# Reshaping a minibinder against a cupin domain protein

The target is a cupin domain protein from Candidatus Methanofastidiosa.

Target sequence: MGEMIVKYEKDTTIFTPNLHFDCDSRWYFKKGEPSGNISILRSDFKKGGWADWHDHASADQAYYVIEGKVRVWMDSEENHADLGPGDMVIFPMGRKHKLKNLTDGELSLVAMNAPAL

Starting minibinder, 75 residues: MSEAERKFQSPEVHALYNRVYKKLKKVFGDDAYEKMVEVLAEIRRMAKEGATLEELKEAIEELEAEAEELEEELQ

Computed backbone of the complex, before any changes:
Amino acid sequence: MGEMIVKYEKDTTIFTPNLHFDCDSRWYFKKGEPSGNISILRSDFKKGGWADWHDHASADQAYYVIEGKVRVWMDSEENHADLGPGDMVIFPMGRKHKLKNLTDGELSLVAMNAPAL
Amino acid sequence: MSEAERKFQSPEVHALYNRVYKKLKKVFGDDAYEKMVEVLAEIRRMAKEGATLEELKEAIEELEAEAEELEEELQ
């Protein structure tokens, strides 16, 4: 018997991931909440916000853009795409990536990791 | 992940990068992005050349102090 697990935004706490700048992130579901199969966070970038090159050795990571416009890169400066509301990207495990908020304002996105980080 | 990348992305330097960036924002405004990219590239180069985690921390702290001096000069 497992209860439905709900996380309300008001019950989240803000942190800034390493190598992320002008970024407020909120874990909705972390590793062990409830399991190791998926983790999900929301990231809100202020105008000019960005994250430098990084990767996730143990997880695929996808973004879903809620609002704003973002440029994402994978592997090299030449491999990039611009995403807007409703668009998604996935970075397979181990692939380095970075992003920059292109909005004249705030960018909001959901990041999803499988397996959980 | 290479040993160099592990040091570069170590939790021990996480707060230091944020402190440097905050000061760069106060000094350079919108140009802080380009300045911080340069900072991160330098620290990454040091790590690849074999700098220890302590040497990286010291380098980042020196950059923070330089940014703080520039911030004070804006008074």
């Amino acid at each position: 018997m497992g209860e439905m697990i709900v996380k309300y935004e008001k019950d989240t706490t803000i942190f800034t991931p390493n190598l992320h700048f002008d970024c407020d992130s909120r874990w909705y579901f972390k590793k062990g909440e409830p399991s190791g199969n998926i983790s999900i966070l929301r990231s809100d970038f202020k105008k000019g916000g960005w994250a430098d090159w990084h990767d996730h050795a143990s997880a695929d990571q996808a973004y879903y853009v809620i609002e704003g416009k973002v440029r994402v890169w994978m592997d090299s400066e030449e491999n990039h795409a611009d995403l807007g509301p409703g668009d998604m990207v996935i970075f397979p495990m181990g692939r380095k990536h970075k992003l920059k908020n292109l909005t004249d304002g705030e960018l909001s996105l959901v990041a999803m990791n499988a397996p959980a980080l | 992940m290479s040993e160099a990348e592990r040091k570069f992305q170590s939790p021990e330097v996480h707060a230091l990068y944020n402190r440097v960036y905050k000061k760069l924002k106060k000094v350079f405004g919108d140009d802080a992005y380009e300045k911080m990219v340069e900072v991160l590239a330098e620290i990454r180069r040091m790590a690849k050349e074999g700098a220890t985690l302590e040497e990286l921390k010291e380098a980042i702290e020196e950059l923070e102090a330089e940014a703080e001096e520039l911030e004070e000069e804006l008074q």

The site lies mostly in target loops. One stretch, Thr16 to Asp22, offers backbone hydrogen-bonding groups and the hydrophobic Leu19 and Phe21. Another carries Trp50, Asp52 and Trp53, and a strand adds Lys100. All structures and binding outcomes here come from computation, not experiment.

Each variant makes replacements in the working design, the best binder so far, and is compared with it.

## F8W/Y33L/V37L/L40Y

Problem: Is F8W/Y33L/V37L/L40Y likely to harm binding?

Solution: Yes, the predicted harm is large. In the working design, binder Phe8 rests on target Leu19, while binder Tyr33, Val37 and Leu40 gather around target Trp50. The variant cannot be placed reliably on the target. Three side chains grow, so crowding is plausible, but no single replacement can be blamed.

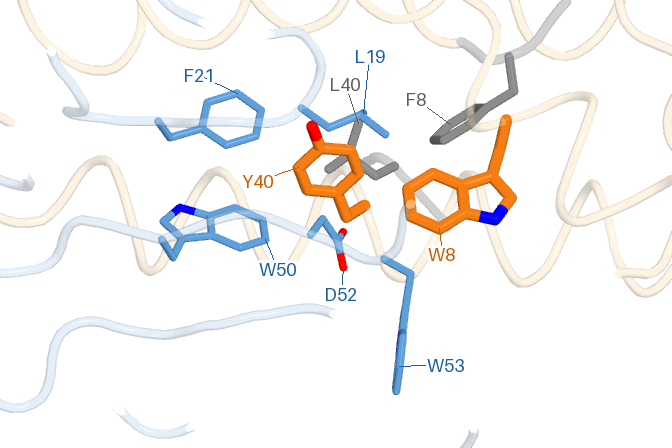
L40Y and F8W, with old side chains gray and new ones orange, beside target Leu19, Phe21, Trp50, Asp52 and Trp53 in blue. Throughout, dashed lines are the polar contacts of just the one model drawn; the description keeps to bonds found in a majority of the models.

## Y33D/L40H

Problem: Does Y33D/L40H at least match the working design?

Solution: No, it is predicted to fall far short. Binder Tyr33 lies against target Trp50 and Lys100, and binder Leu40 against target Leu19, Phe21, Trp50 and Asp52. With both replaced, no dependable binding arrangement emerges. Charged or polar groups may be costly to bury on this largely hydrophobic surface.

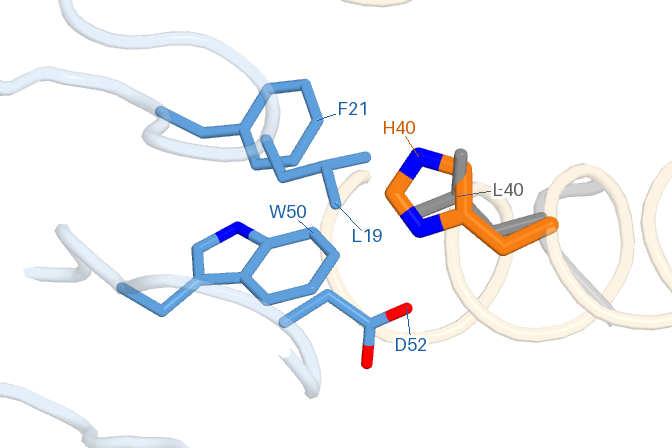
L40H, with the variant laid onto the working design's pose, near target Leu19, Phe21, Trp50 and Asp52.

## L40W

Problem: Should L40W be avoided?

Solution: Yes, modelled binding drops sharply. Binder Leu40 sits between the two target loops, and this replacement alone leaves the binder's placement uncertain. Tryptophan is also hydrophobic, so the likely trouble is fitting its broad, rigid ring into a space that accommodates leucine.

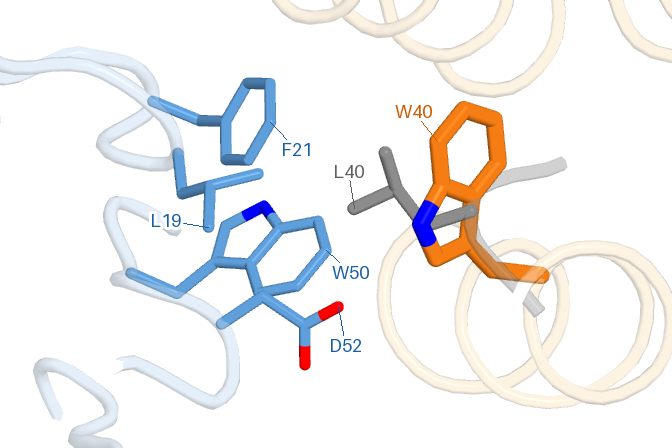
L40W beside target Leu19, Phe21, Trp50 and Asp52.

## N18L/M36V

Problem: Is N18L/M36V positive, negative or null for affinity?

Solution: Strongly negative, by prediction. Binder Asn18 only grazes target Thr16, His20 and Phe21, whereas binder Met36 nestles against target Phe21 and Trp50. The variant has no trustworthy docked position. Valine is shorter than methionine and less suited to a helix, which may matter, but its effect is not isolated.

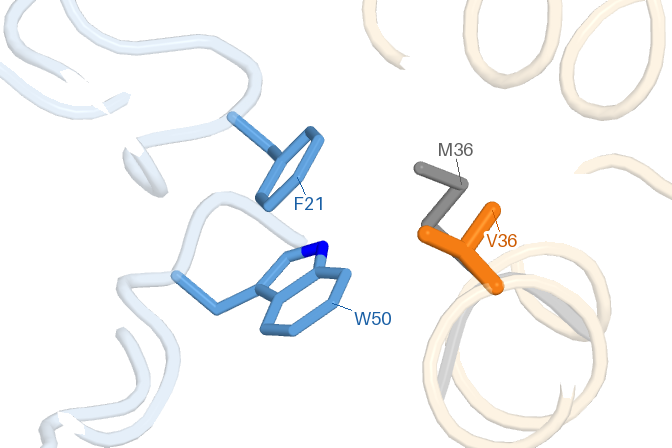
M36V beside target Phe21 and Trp50.

## H14R/Y17F

Problem: Briefly, what does H14R/Y17F do to binding?

Solution: It is expected to impair it. Binder His14 hydrogen-bonds to the backbone of target Thr16 and Asn18 and touches target Pro17. Arginine keeps the Thr16 bond and still leans on Asn18, but loses the other bond and the Pro17 contact. Binder Tyr17 covers target Leu19 and Phe21, while phenylalanine only brushes the latter. Either loss could contribute.

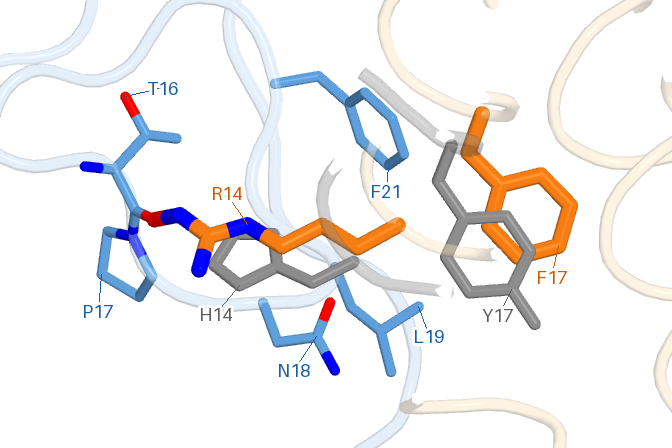
H14R and Y17F beside target Thr16, Pro17, Asn18, Leu19 and Phe21.

## M36D

Problem: How would M36D change the interaction with the target?

Solution: It would weaken it, according to the prediction. Binder Met36 reaches both target Phe21 and Trp50, but aspartate scarcely meets Trp50. Binder His14 also trades its backbone bonds for one to target Leu19. A short, charged side chain is probably a poor partner for two aromatic rings.

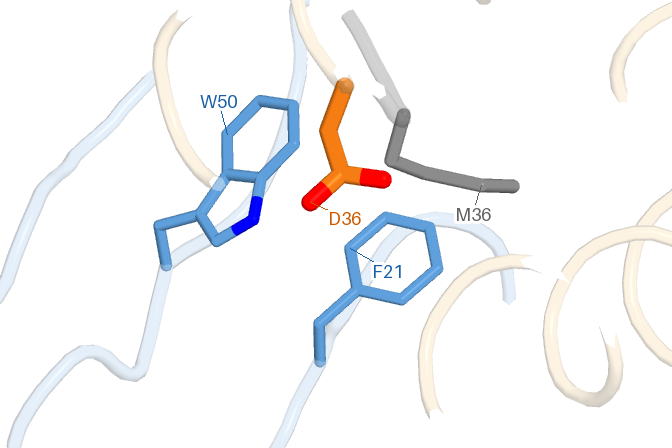
M36D beside target Phe21 and Trp50.

## N18V/R44E

Problem: Is N18V/R44E likely to be harmful to binding?

Solution: Yes, it is computed to be harmful. Binder Arg44 forms a salt bridge with target Asp52 and a hydrogen bond to the backbone of target Trp53. Glutamate loses both, and its negative charge may be repelled by the aspartate. Binder position 18 also loses its faint contacts, so the charge reversal may not be the whole cause.

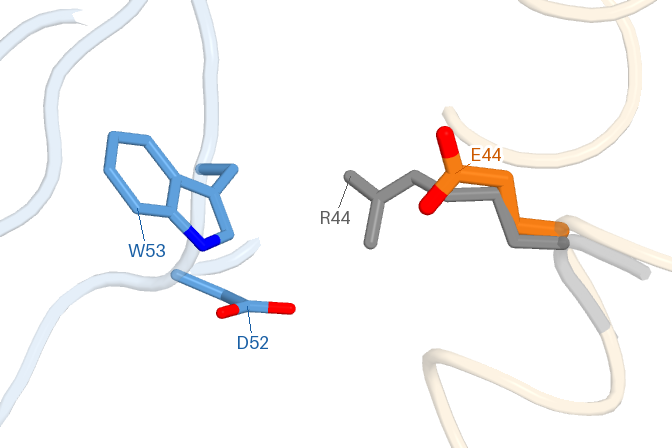
R44E beside target Asp52 and Trp53.

## Y21Q/V37M

Problem: The bar is a binder as good as the working design. Does Y21Q/V37M clear it?

Solution: No, predicted binding falls far below it. Binder Tyr21 presses against target Phe21, Asp22 and Trp50 and hydrogen-bonds to the last two. Glutamine keeps both bonds but packs only against Phe21. Binder Met37 touches target Trp50, as valine does. Hydrogen bonds alone may not substitute for the aromatic ring, although the methionine could share the blame.

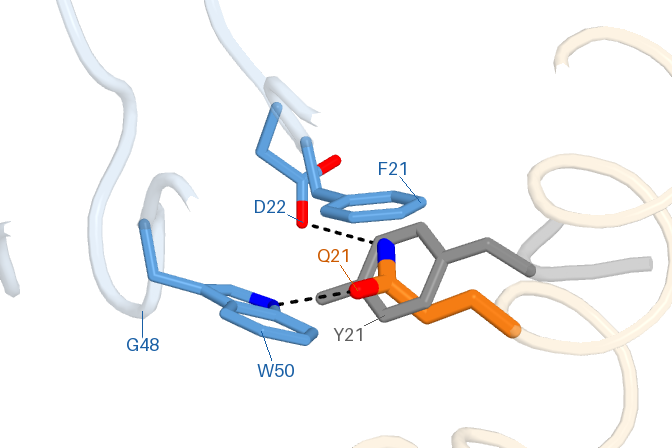
Y21Q beside target Phe21, Asp22, Gly48 and Trp50.

## H14Q/E42R

Problem: Should H14Q/E42R be avoided?

Solution: No, it boosts predicted binding and becomes the working design. Binder Gln14 stays against target Asn18 and hydrogen-bonds to the backbone of target Leu19, in place of histidine's bonds to target Thr16 and Asn18. Binder position 42 makes no lasting target contact before or after. The flexible amide may suit this loop, but an indirect effect of the new charge is also possible.

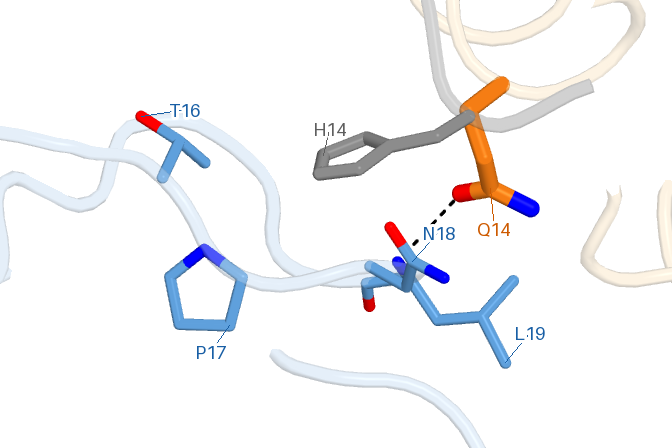
H14Q beside target Thr16, Pro17, Asn18 and Leu19.

## F8Y/Y21D/K25E/M36T

Problem: Does F8Y/Y21D/K25E/M36T rate as positive, negative or null for affinity?

Solution: Heavily negative in the prediction, with no convincing fit to the target. In the working design, binder Tyr21 hydrogen-bonds to target Asp22 and binder Lys25 forms a salt bridge with it. Making both acidic probably introduces repulsion. The other replacements add polarity where the binder meets target Leu19, Phe21 and Trp50.

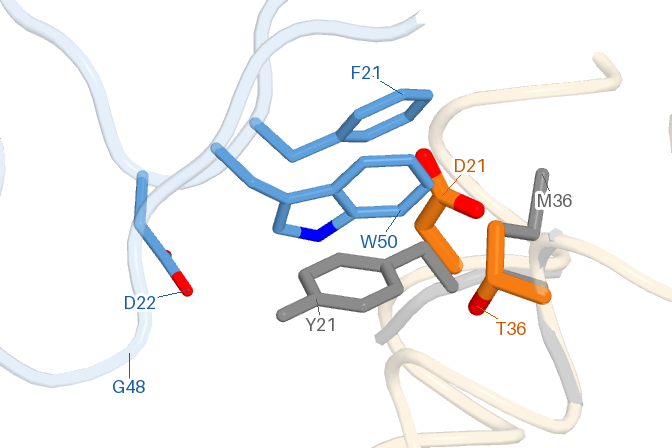
Y21D and M36T, with the variant laid onto the working design's pose, near target Phe21, Asp22, Gly48 and Trp50.

## L40S

Problem: In short, how does L40S affect binding?

Solution: It greatly impairs modelled binding. Binder Ser40 hydrogen-bonds to target Asp52 but gives up leucine's packing against target Phe21 and Trp50. Binder Tyr17 also gains a bond to that aspartate while leaving target Leu19, and binder Met36 leaves target Phe21. In this setting, the new polar contacts apparently fail to repay the lost hydrophobic ones.

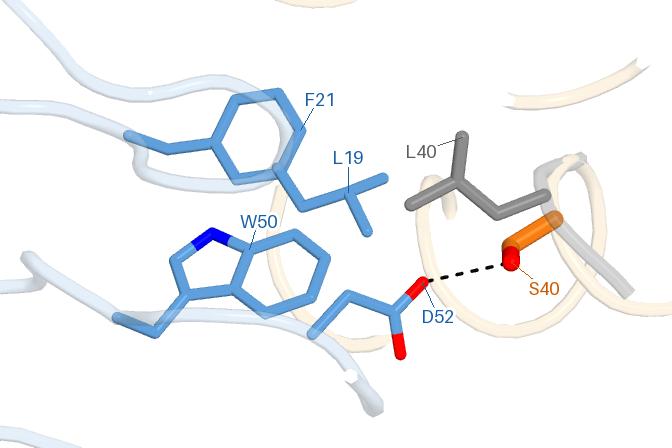
L40S beside target Leu19, Phe21, Trp50 and Asp52.

## Y21K

Problem: How would Y21K alter the interaction?

Solution: It is predicted to weaken it severely. Binder Tyr21 combines packing against target Phe21 and Trp50 with hydrogen bonds to target Asp22 and Trp50. With lysine, no reliable complex emerges. A positive charge could in principle pair with the aspartate, but it seems no substitute for the ring and its hydroxyl.

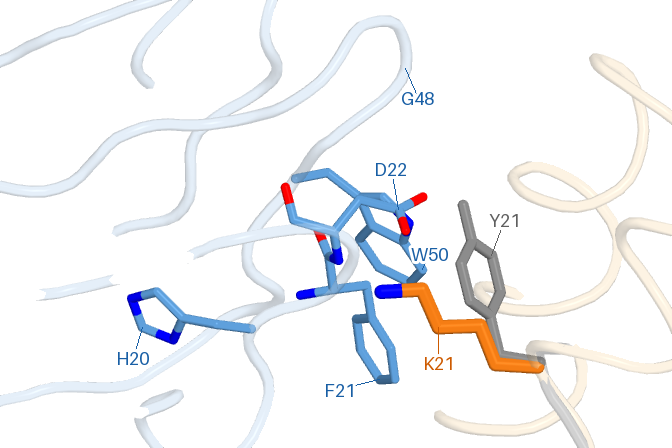
Y21K, with the variant laid onto the working design's pose, near target His20, Phe21, Asp22 and Trp50.

## Y33F/M36A/L40S/L63A

Problem: Is Y33F/M36A/L40S/L63A likely to hurt binding?

Solution: No, it is predicted to be about neutral, and it is not carried forward. Binder Phe33 keeps tyrosine's contacts with target Trp50 and Lys100. Binder Ala36 retains target Trp50 but not Phe21, binder Ser40 bonds to target Asp52, and binder position 63 stays off the interface. Binder Asp30 gains a backbone hydrogen bond with target Lys100, while binder Arg44 loses its salt bridge. The contacts do not explain why L40S is tolerated in this company.

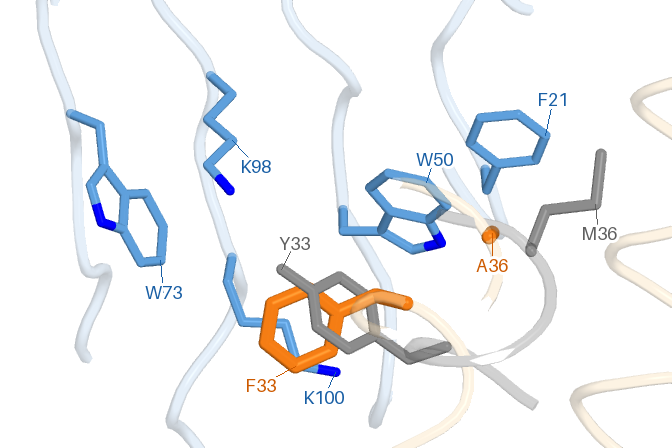
Y33F and M36A beside target Phe21, Trp50, Trp73, Lys98 and Lys100.

## F8Y/Y33N/M36A/R44K

Problem: Is F8Y/Y33N/M36A/R44K at least as good as the working design?

Solution: No, it is computed to fall far short, and its position on the target is unresolved. Binder Tyr33 and Met36 both cover target Trp50, so shrinking them together may expose that ring. Lysine may also fail to reproduce binder Arg44's links to target Asp52 and Trp53, and binder Tyr8 adds a hydroxyl where phenylalanine meets target Leu19. These effects cannot be separated.

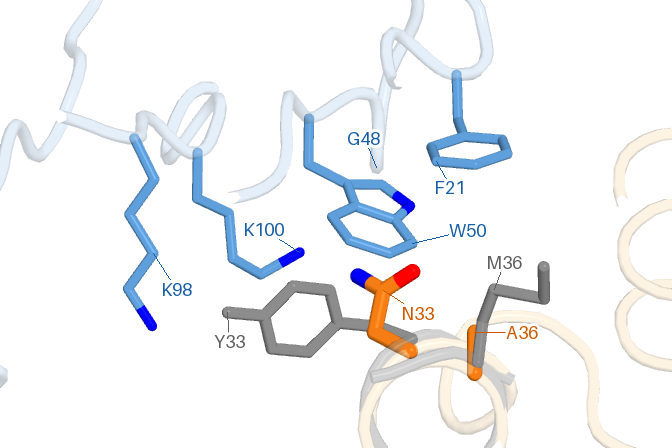
Y33N and M36A, with the variant laid onto the working design's pose, near target Phe21, Trp50 and Lys100.

## V20L

Problem: Is V20L a replacement to avoid?

Solution: No, it raises predicted binding and joins the working design. Neither valine nor leucine at binder position 20, in helix 2, holds a contact with the target. Elsewhere, binder Gln9 gains a hydrogen bond to target Asn18, and binder Tyr21 loses its bond to target Asp22. The benefit is presumably indirect, perhaps because leucine favors a helix or packs better within the binder.

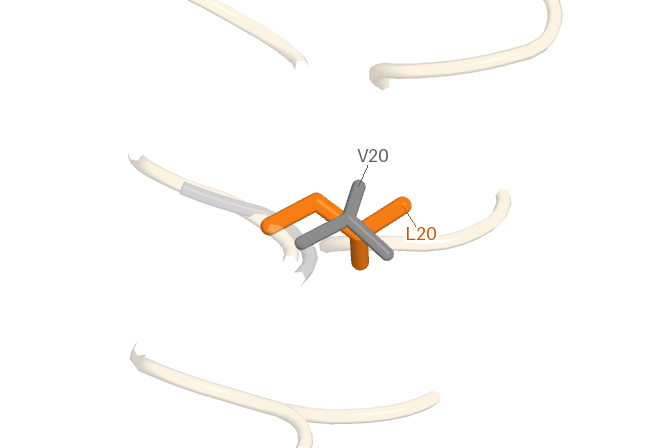
V20L, with no target residue close enough to be drawn.

## Y17F

Problem: Is Y17F positive, negative or null for affinity?

Solution: Roughly null, by prediction, so the working design stands. Binder Phe17 keeps tyrosine's contact with target Leu19 but not with Phe21. Binder Leu40 picks up target Leu19 as binder Gln9 releases it, and binder Arg44 loses its salt bridge. The hydroxyl appears dispensable here.

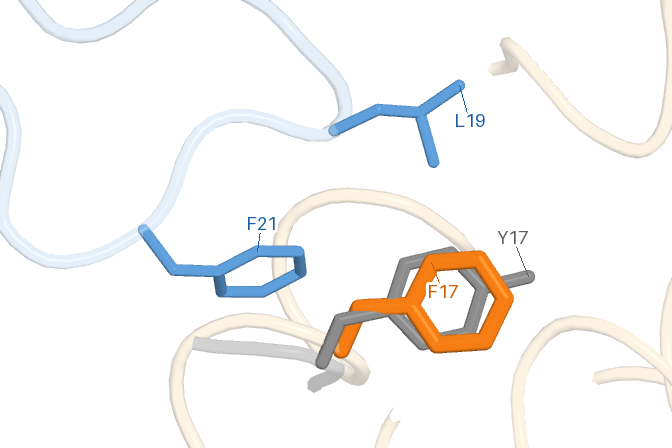
Y17F beside target Leu19 and Phe21.

## K57M

Problem: Briefly, what does K57M mean for binding?

Solution: Essentially no effect is predicted, and the working design is unchanged. Binder position 57 lies in helix 4, where neither lysine nor methionine engages the target. That probably explains why removing the charge matters so little.

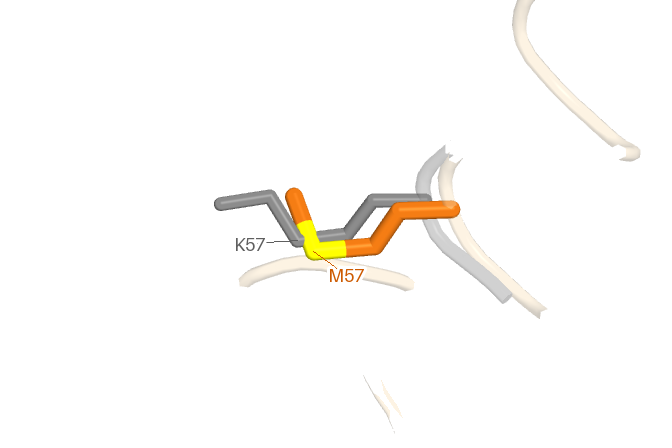
K57M, with no target residue near enough to appear.

## V13T/Y17F/N18H/K57M

Problem: How would V13T/Y17F/N18H/K57M change the interaction with the target?

Solution: It is expected to strengthen it, and all four replacements are kept. Where binder Asn18 only skims target His20 and Phe21, histidine packs against target Thr16 and Phe21 and hydrogen-bonds to the backbone of target His20. Binder Phe17 keeps target Phe21 but not Leu19, and binder positions 13 and 57 remain off the interface. Y17F and K57M are each neutral alone, so histidine's polar ring is the likeliest contributor, though V13T or a combined effect cannot be excluded.

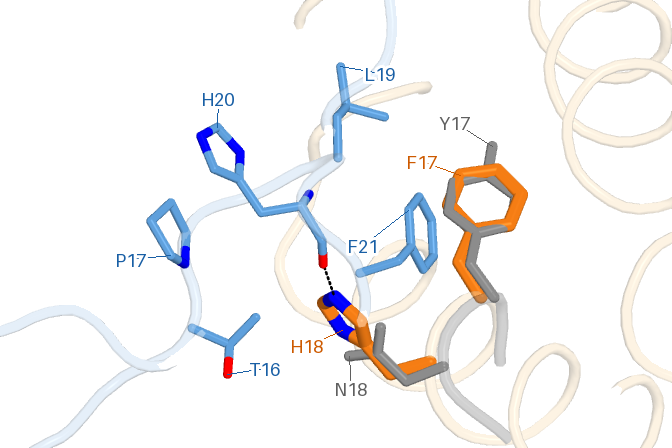
N18H and Y17F beside target Thr16, Pro17, Leu19, His20 and Phe21.

## The final design

The best design overall carries V13T/H14Q/Y17F/N18H/V20L/E42R/K57M. It is predicted to bind far better than the starting design, with a confidently modelled interface.

Final sequence: MSEAERKFQSPETQALFHRLYKKLKKVFGDDAYEKMVEVLARIRRMAKEGATLEELMEAIEELEAEAEELEEELQ

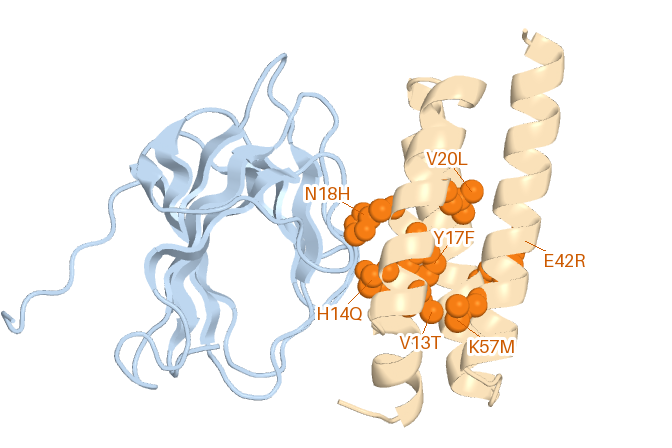
The whole final complex, with the target pale blue, the binder pale orange and side chains that differ from the start as orange spheres.

## What this target wants from a binder

The predictions favor a hydrophobic cover over target Phe21 and Trp50, built from binder Tyr21, an aromatic ring at 33, Met36, Val37 and a medium-sized Leu40. Around it, binder Lys25 and Arg44 supply positive partners for target Asp22 and Asp52.

Along the target loop from Thr16 to Phe21, the favored design combines packing from binder Phe8 and an aromatic residue at 17 with hydrogen bonds from binder Gln9, Gln14 and His18. Leucine at binder position 20 helps predicted binding without direct contact.

The predictions disfavor lysine at binder position 21, aspartate at 36 and tryptophan at 40. Serine at 40 is costly alone and tolerated in one combination. Variants that remove the ring at 21 or 33, or make 25 or 44 acidic, also fare poorly, although most of that evidence comes from several replacements made together.